# Designing a nanobody against a FeoA-like protein

The target is a ferrous iron transporter FeoA-like domain-containing protein from *Phocaeicola sartorii*, and the sequence used may be one domain of it. The site consists mainly of beta strands and a loop that carries a phenylalanine.

Target sequence: MKETNVKRRLSGGASPVPLSSLSVGEEAEIVGISRQCTGPQRRRLLDFGIVPGKKIKAVLQSAFGDTIGYFILGTVVGLRKEQAGLVFIKRDHE

Starting nanobody (VHH): QVQLQESGGGLVQAGGSLRLSCAKSGRLSSGYSMGWFRQAPGKEREFVAAIRWSGGSTNYADSVKGRFTILRDKGMNTAYLQMNSLEPEDTAVYYCAAEHFDVDLGRFVVFWGQGTQVTVSS

Here is the predicted structure of the unmutated complex.
Amino acid sequence: MKETNVKRRLSGGASPVPLSSLSVGEEAEIVGISRQCTGPQRRRLLDFGIVPGKKIKAVLQSAFGDTIGYFILGTVVGLRKEQAGLVFIKRDHE
Amino acid sequence: QVQLQESGGGLVQAGGSLRLSCAKSGRLSSGYSMGWFRQAPGKEREFVAAIRWSGGSTNYADSVKGRFTILRDKGMNTAYLQMNSLEPEDTAVYYCAAEHFDVDLGRFVVFWGQGTQVTVSS
């Protein structure tokens, strides 16, 4: 089947999108953190390894739907959708 | 140990209102949410509404937006679900829940109430 064998490629020229747009099961590359995210909140994201070039995968969703668990640097971190919206990604093709 | 005590359910005519309460005992670290799910006979448990405990931001299922309002009283450790303009399709057992992300386990942990019946007659 042609569709089952097609691997989509990341568009190298596409505008970054927020991490909060990543559905559970999808993986992407971090582009950066919004300038709106400052101070201790920004430091905490950096400490989780949320830096340009790192891969991140959405792996869990909270029962209330307000928080997503992301796999990065060998661990799962929970980010509220508002926090994830401050992180920019470019999507991987599957 | 976290425990949730629910109250406020009952029988109401369509177009009526009810207010559910959920009192939490036991400690959770900051950063948890409280809210409700509901389960009608023969259907899967579905999300209704949630409120983030420290910040107060709210989240609703599309089917209840504009009719239901979730509130919290931090002093009483109690969440409330104000349900207005009730429809027969709102008939379900309503379960209070408290949820936090456990960093050590790498997963969400949910504590459930016992459930309270809400019946909306036509």
């Amino acid at each position: 089947m042609k569709e089952t064998n097609v691997k989509r490629r990341l568009s190298g020229g596409a505008s970054p999108v927020p991490l909060s747009s990543l559905s559970v099961g999808e993986e992407a590359e971090i582009v950066g953190i919004s300038r709106q995210c400052t101070g201790p909140q920004r430091r905490r994201l950096l400490d989780f390894g949320i830096v340009p070039g790192k891969k991140i995968k959405a792996v869990l969703q909270s029962a209330f739907g307000d928080t997503i668990g992301y796999f990065i640097l060998g661990t799962v971190v929970g980010l509220r959708k508002e926090q994830a919206g401050l992180v920019f990604i470019k999507r991987d093709h599957e | 140990q976290v425990q949730l005590q629910e109250s406020g359910g009952g029988l109401v005519q369509a177009g009526g209102s009810l207010r559910l309460s959920c009192a939490k005992s036991g400690r959770l670290s900051s950063g948890y949410s409280m809210g409700w799910f509901r389960q009608a006979p023969g259907k899967e448990r579905e999300f209704v509404a949630a409120i983030r405990w420290s910040g107060g931001s709210t989240n609703y299922a599309d089917s209840v937006k504009g009719r239901f309002t979730i509130l919290r009283d931090k002093g009483m450790n109690t969440a409330y679900l104000q349900m207005n303009s009730l429809e027969p399709e709102d008939t379900a057992v309503y379960y209070c829940a408290a949820e936090h992300f456990d960093v050590d386990l790498g997963r969400f942990v949910v504590f459930w109430g016992q459930g309270t019946q809400v019946t909306v007659s036509s």

All structures and changes in binding described here are computed predictions, with no measurement to confirm them. Residues are numbered sequentially along each chain, not by an antibody scheme, and every mutation is in the nanobody.

At the start, the target's Phe64 sits in a pocket formed by the nanobody's Ser33 (CDR1), Phe37 and Phe47 (framework), Ala50 (CDR2), and Ala97 and Glu99 (CDR3). Further along CDR3, Phe101 and Phe108 rest on the target's strands. Each round modifies the working design, meaning the best one so far.

## Round 1

What happens when Ala97 to Phe, Glu99 to Ile and Arg107 to Lys are made together in CDR3? The variant scores below the starting design.

Originally, Ala97 lies against the target's Phe64, Glu99 hydrogen-bonds to the backbone of target Ala63 and Phe64, and Arg107 grazes target Leu60. The variant cannot be placed reliably. Phenylalanine may crowd the pocket, and isoleucine's side chain cannot hydrogen-bond, but no single mutation can be blamed.

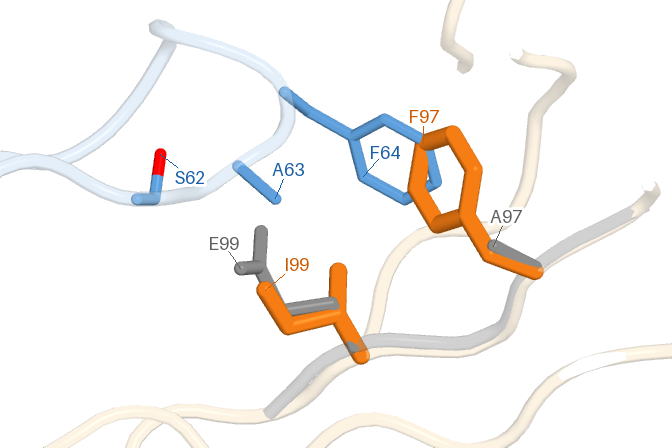
Glu99 to Ile and Ala97 to Phe are overlaid on the earlier pose, with old side chains gray, new ones orange, and target Ser62, Ala63 and Phe64 blue. Dashes in these pictures mark polar contacts in a single prediction; the discussion ignores those that don't recur across predictions.

## Round 2

How does Ala97 to Thr fare alone? Predicted binding is reduced.

Alanine offers the target's Phe64 just a methyl group. Threonine's branched, polar side chain may fit that space poorly, although its contacts are uncertain.

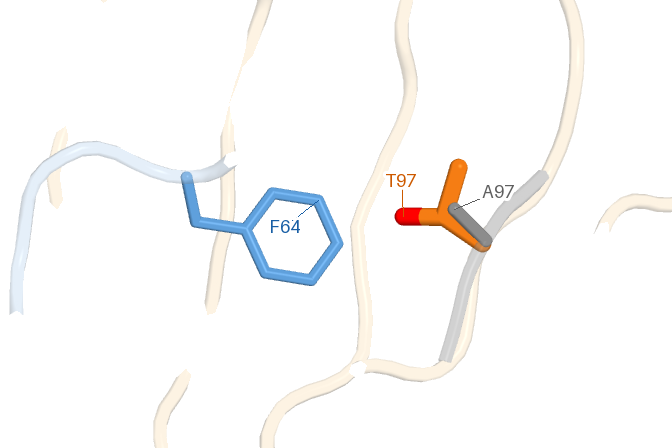
Ala97 to Thr is overlaid on the earlier pose beside target Phe64.

## Round 3

What follows from Ser33 to Lys and Gly35 to Tyr in CDR1, with Arg107 to Tyr in CDR3? The combination scores below the working design.

Ser33 sits against the target's Phe64, while Gly35 and Arg107 only brush target Phe64 and Leu60, respectively. No dependable complex emerges for the variant. Two larger side chains could obstruct the pocket, but their effects cannot be separated from that of Tyr107.

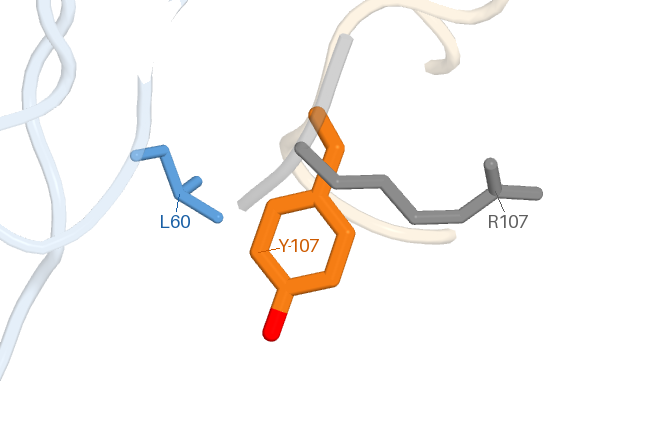
Arg107 to Tyr is superimposed on the earlier pose near target Leu60.

## Round 4

What does Ala97 to Pro do in CDR3? It reduces predicted binding.

Alanine's contact with the target's Phe64 gives way to an uncertain arrangement. Proline restricts the backbone and removes its amide hydrogen, which may distort this side of the pocket. Like phenylalanine and threonine, it is also larger than alanine.

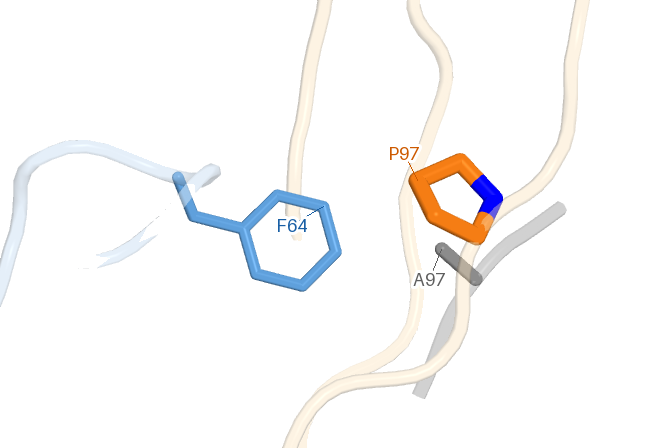
Ala97 to Pro appears beside target Phe64.

## Round 5

How does the design respond to Gly35 to Asn in CDR1? The mutant scores below the working design.

Glycine makes only slight contact with the target's Phe64, and asparagine's position is unresolved. Having no side chain here may be what leaves room for the target's ring.

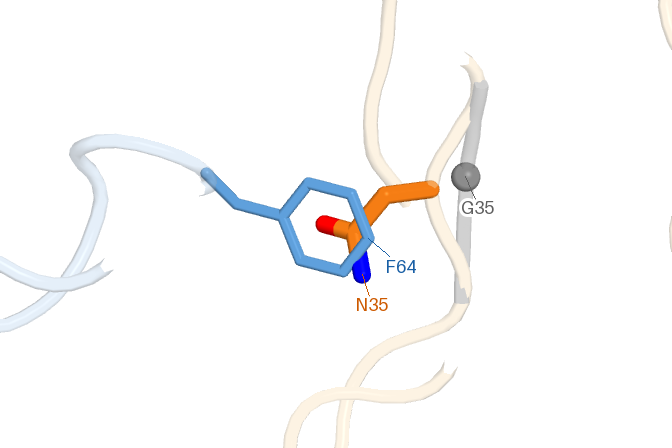
Gly35 to Asn is overlaid on the earlier pose next to target Phe64.

## Round 6

What comes of exchanging aromatic rings in CDR3, with Phe101 to Trp? Predicted binding is reduced.

Phe101 rests on the target's Val76, a good hydrophobic match. The variant has no trustworthy placement, so it is only an inference that tryptophan's larger ring fits this surface less well.

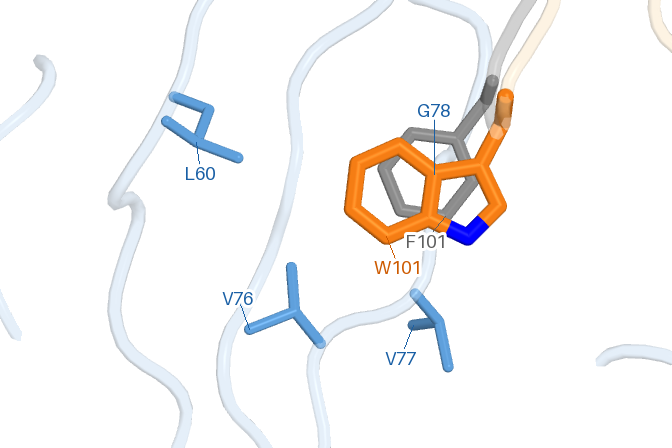
Phe101 to Trp is shown with target Leu60, Val76, Val77 and Gly78.

## Round 7

Where does Ala50 to Lys, in CDR2, leave the nanobody? It scores below the working design.

Ala50 lines the pocket for the target's Phe64. Lysine's contacts cannot be assigned with confidence, but a long, charged chain is probably hard to accommodate where a methyl group sat.

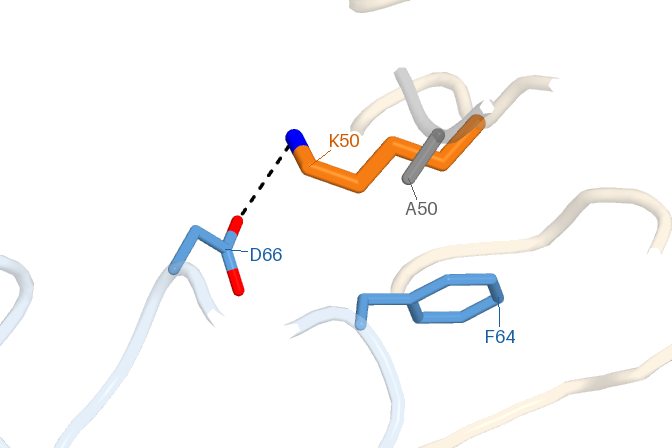
Ala50 to Lys is shown near target Phe64 and Asp66.

## Round 8

What is the joint effect of Glu99 to Gln, Phe101 to Met and Phe108 to Trp in CDR3? Predicted binding is reduced, so the starting sequence remains the working design.

Glu99 holds the target loop's backbone, Phe101 meets target Val76, and Phe108 covers target Leu60, Gln61, Ser62 and Thr67. The replacements are fairly conservative, yet the binding arrangement becomes uncertain. Reshaping several contacts at once may spoil the fit, and their individual effects are unknown.

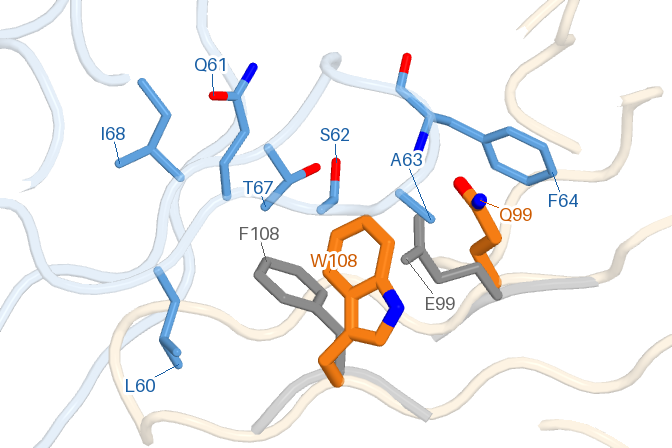
Phe108 to Trp and Glu99 to Gln are overlaid on the earlier pose, with target Leu60 through Phe64, Thr67 and Ile68.

## Round 9

Does Leu28 to Ile in CDR1 make a difference? The variant scores above the working design and replaces it.

Neither side chain keeps a steady contact with the target, so the contacts do not explain the gain.

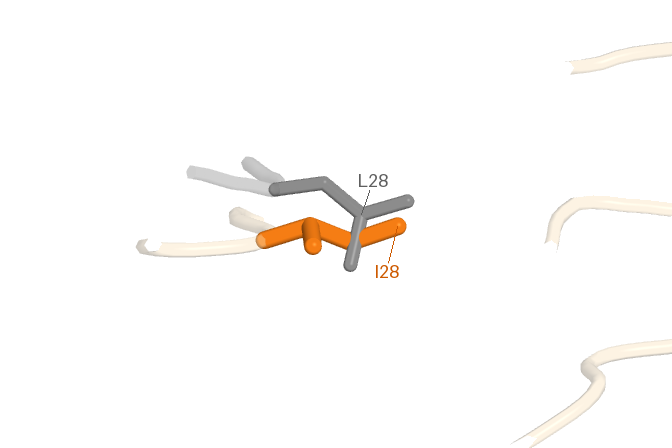
Leu28 to Ile is shown with no target residue close enough to draw.

## Round 10

What happens with Ser33 to Arg in CDR1, plus Arg107 to Glu and Phe108 to Glu in CDR3? Predicted binding is greatly reduced.

In the working design, Ser33 borders target Phe64, Arg107 skims target Leu60, and Phe108 spreads over target Leu60, Gln61, Ser62, Thr67 and Ile68. The variant's placement is unreliable. Trading a broad aromatic contact for a charge could be costly, as could crowding the pocket with arginine, but neither is tested alone.

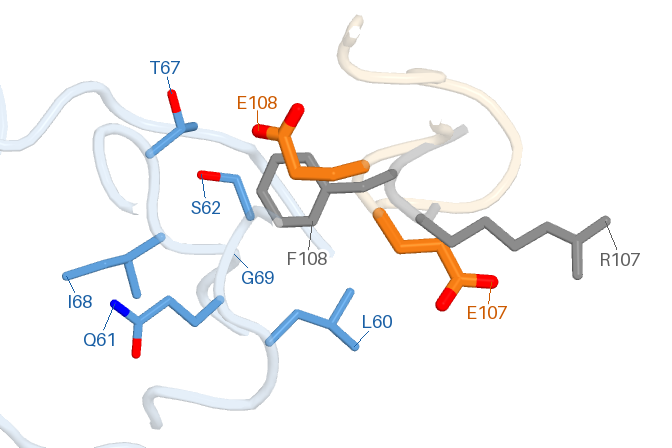
Phe108 to Glu and Arg107 to Glu are superimposed on the earlier pose, with target Leu60 through Ser62 and Thr67 through Gly69.

## Round 11

How does Gly106 to Gln in CDR3 fare? Predicted binding is improved, and Gln106 joins Ile28 in the working design.

Glycine only brushes the target's Leu60 and Val76. Glutamine lies against target Val76 and hydrogen-bonds to its backbone and to target Thr75. It seems to have both the reach and the polar tip to engage this strand. Elsewhere, the nanobody's Asn59 gains a hydrogen bond to the backbone of target Phe64.

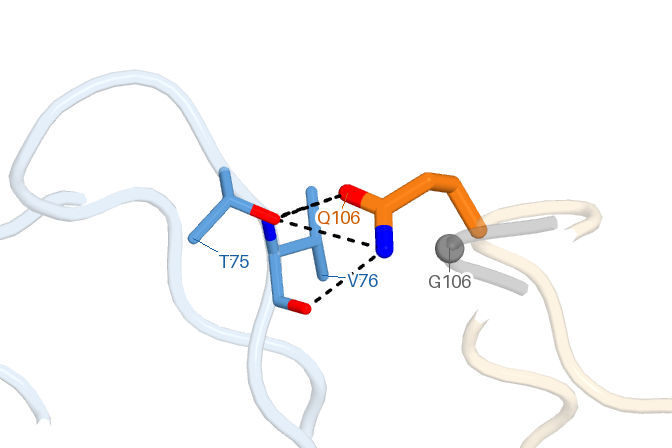
Gly106 to Gln appears beside target Thr75 and Val76.

## Round 12

What about Gln106 to Arg at the same position? It scores below the working design.

Arginine lies against the target's Thr75 and Val76 but loses glutamine's hydrogen bonds. Length and polarity alone are apparently insufficient. An amide can both donate and accept hydrogen bonds, whereas arginine's side chain only donates.

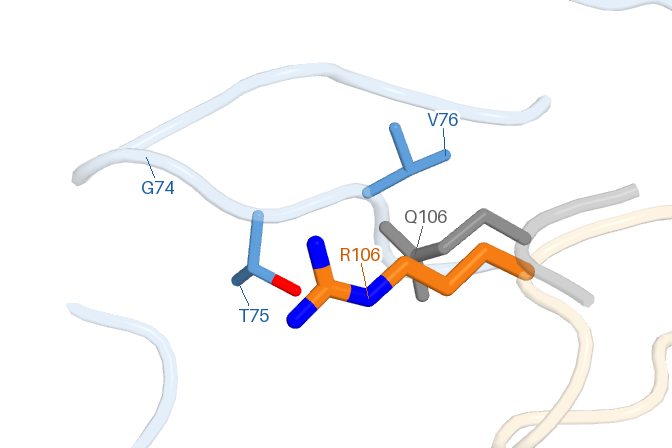
Gln106 to Arg is shown with target Gly74, Thr75 and Val76.

## Round 13

How does Gln106 to Met compare? This variant scores far below the working design.

Methionine is similar in size and still touches the target's Val76, but the hydrogen bonds to that strand disappear. A bond between the nanobody's Ser33 and target Asp66 is also lost. Together with the arginine result, this suggests that glutamine's value lies largely in its amide.

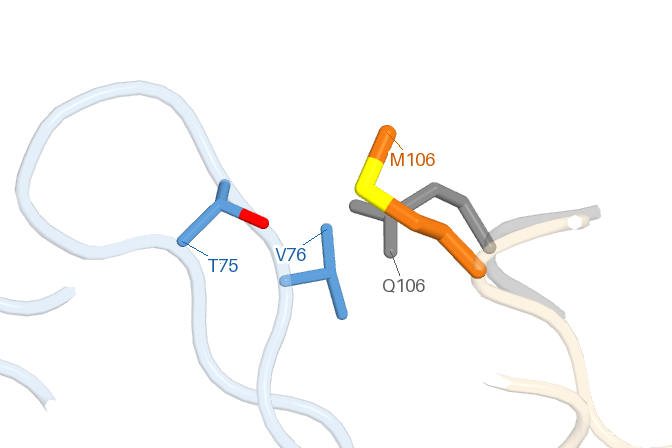
Gln106 to Met appears next to target Thr75 and Val76.

## Round 14

What does Asn59 to Asp do in CDR2? Predicted binding is sharply reduced.

Asn59 hydrogen-bonds to the backbone of the target's Phe64. Aspartate has nearly the same shape but lacks the donor group and brings a negative charge near target Asp66. Either could explain the loss, though the modelled complex is too uncertain to tell.

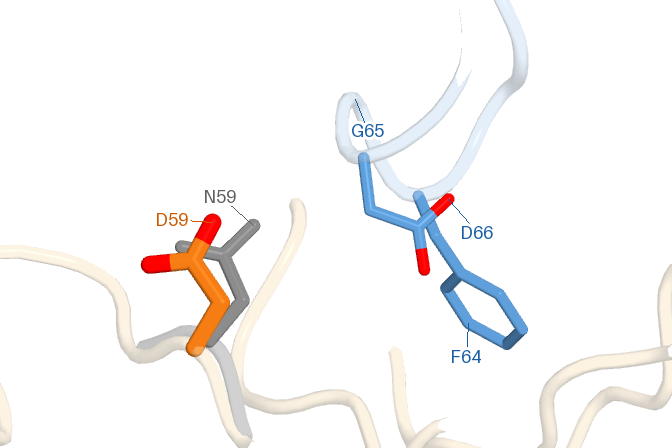
Asn59 to Asp is overlaid on the earlier pose beside target Phe64, Gly65 and Asp66.

## Round 15

What results from Gly31 to Asp and Tyr32 to Phe in CDR1, with Arg52 to Ser in CDR2? The variant scores far above the working design, and all three mutations are carried forward.

Beforehand, positions 31 and 32 have no lasting target contact, and Arg52 presses against the target's Arg80, bringing positive charges together. Afterward, Asp31 forms a salt bridge with that target arginine, the backbone of Phe32 hydrogen-bonds to it, and Ser52 touches it without a like charge. The nanobody's Ser33 and Ser57 also gain hydrogen bonds to target Arg80 and Glu82, respectively.

Replacing repulsion with attraction is a plausible explanation, but the credit belongs to the three mutations as a set.

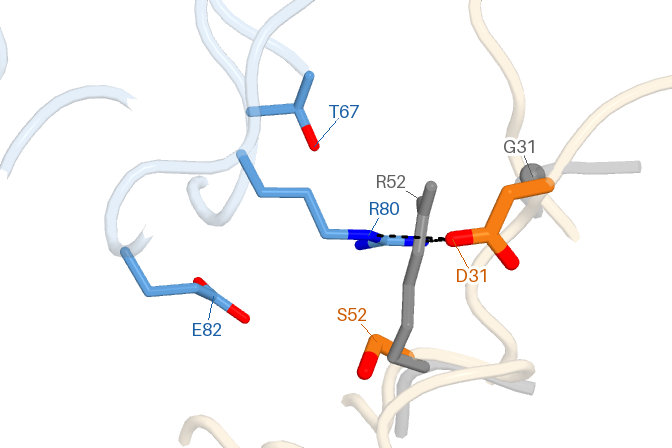
Arg52 to Ser and Gly31 to Asp are shown with target Thr67, Arg80 and Glu82.

## Round 16

How do Ser33 to Gly in CDR1 and Glu99 to Phe and Phe101 to Tyr in CDR3 work together? Predicted binding is greatly reduced, and the working design is kept.

The nanobody adopts a different pose. Gly33 loses serine's contact with target Phe64 and its hydrogen bonds to target Asp66 and Arg80. Phe99 lies on target Leu60 and Val76, giving up glutamate's hold on the loop backbone. Tyr101 has no steady contact, whereas phenylalanine covers target Val76, Val77 and Gly78. The new hydrophobic contacts apparently fail to repay these losses, though no one mutation is isolated.

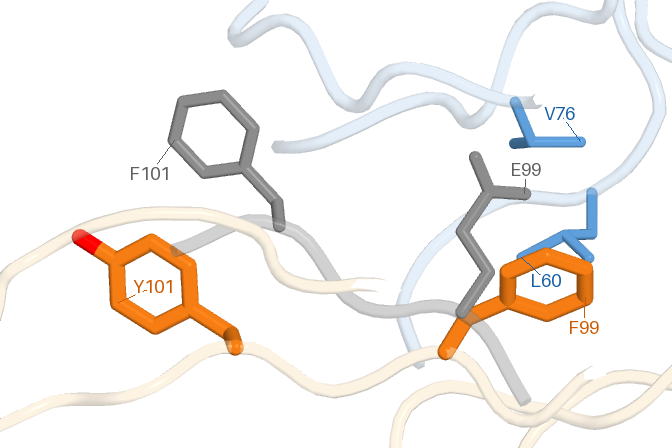
Glu99 to Phe and Phe101 to Tyr are shown near target Leu60 and Val76, with the old nanobody overlaid on the new pose.

## The final design

The best design comes from round 15 and scores far above the start, with a confidently predicted interface. It carries Leu28 to Ile, Gly31 to Asp, Tyr32 to Phe, Arg52 to Ser and Gly106 to Gln.

Final nanobody: QVQLQESGGGLVQAGGSLRLSCAKSGRISSDFSMGWFRQAPGKEREFVAAISWSGGSTNYADSVKGRFTILRDKGMNTAYLQMNSLEPEDTAVYYCAAEHFDVDLQRFVVFWGQGTQVTVSS

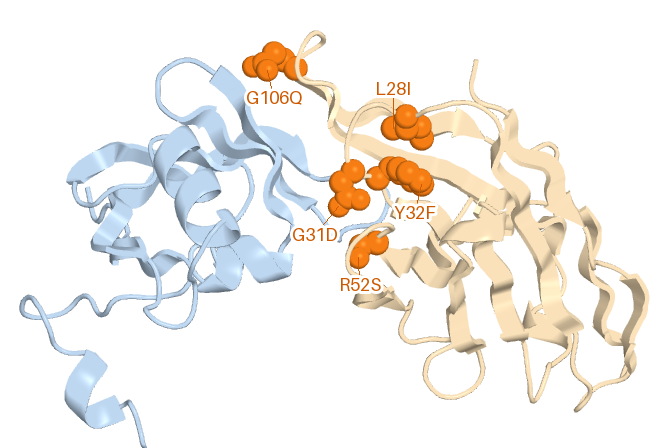
The final complex shows the target in pale blue and the nanobody in pale orange, with side chains that differ from the start as orange spheres.

## What this target wants from a binder

The predictions favor an uncrowded pocket for the target's Phe64, with aromatic walls from the nanobody's Phe37 and Phe47 and small residues at 33, 35, 50 and 97. Every variant that enlarges one of those small residues scores below its parent. The nanobody's Asn59 and Glu99 hydrogen-bond to the loop's backbone. Glu99 stays despite its nearness to the like-charged target Asp66, although it is only ever changed alongside other positions.

On the target's strands, the predictions favor phenylalanine at nanobody positions 101 and 108, and glutamine at 106 to bond with target Thr75 and Val76. Around target Arg80, they favor the nanobody's acidic Asp31, Phe32 and small, neutral Ser52 as a group, supported by Ser33, with Ser57 reaching target Glu82. Its Ile28 is also preferred, for no evident reason at the interface.

The changes to avoid, on these predictions, are added bulk in the pocket, aspartate at 59, tryptophan at 101, side chains at 106 that give up the hydrogen bonds, and probably a positive charge facing the target's Arg80.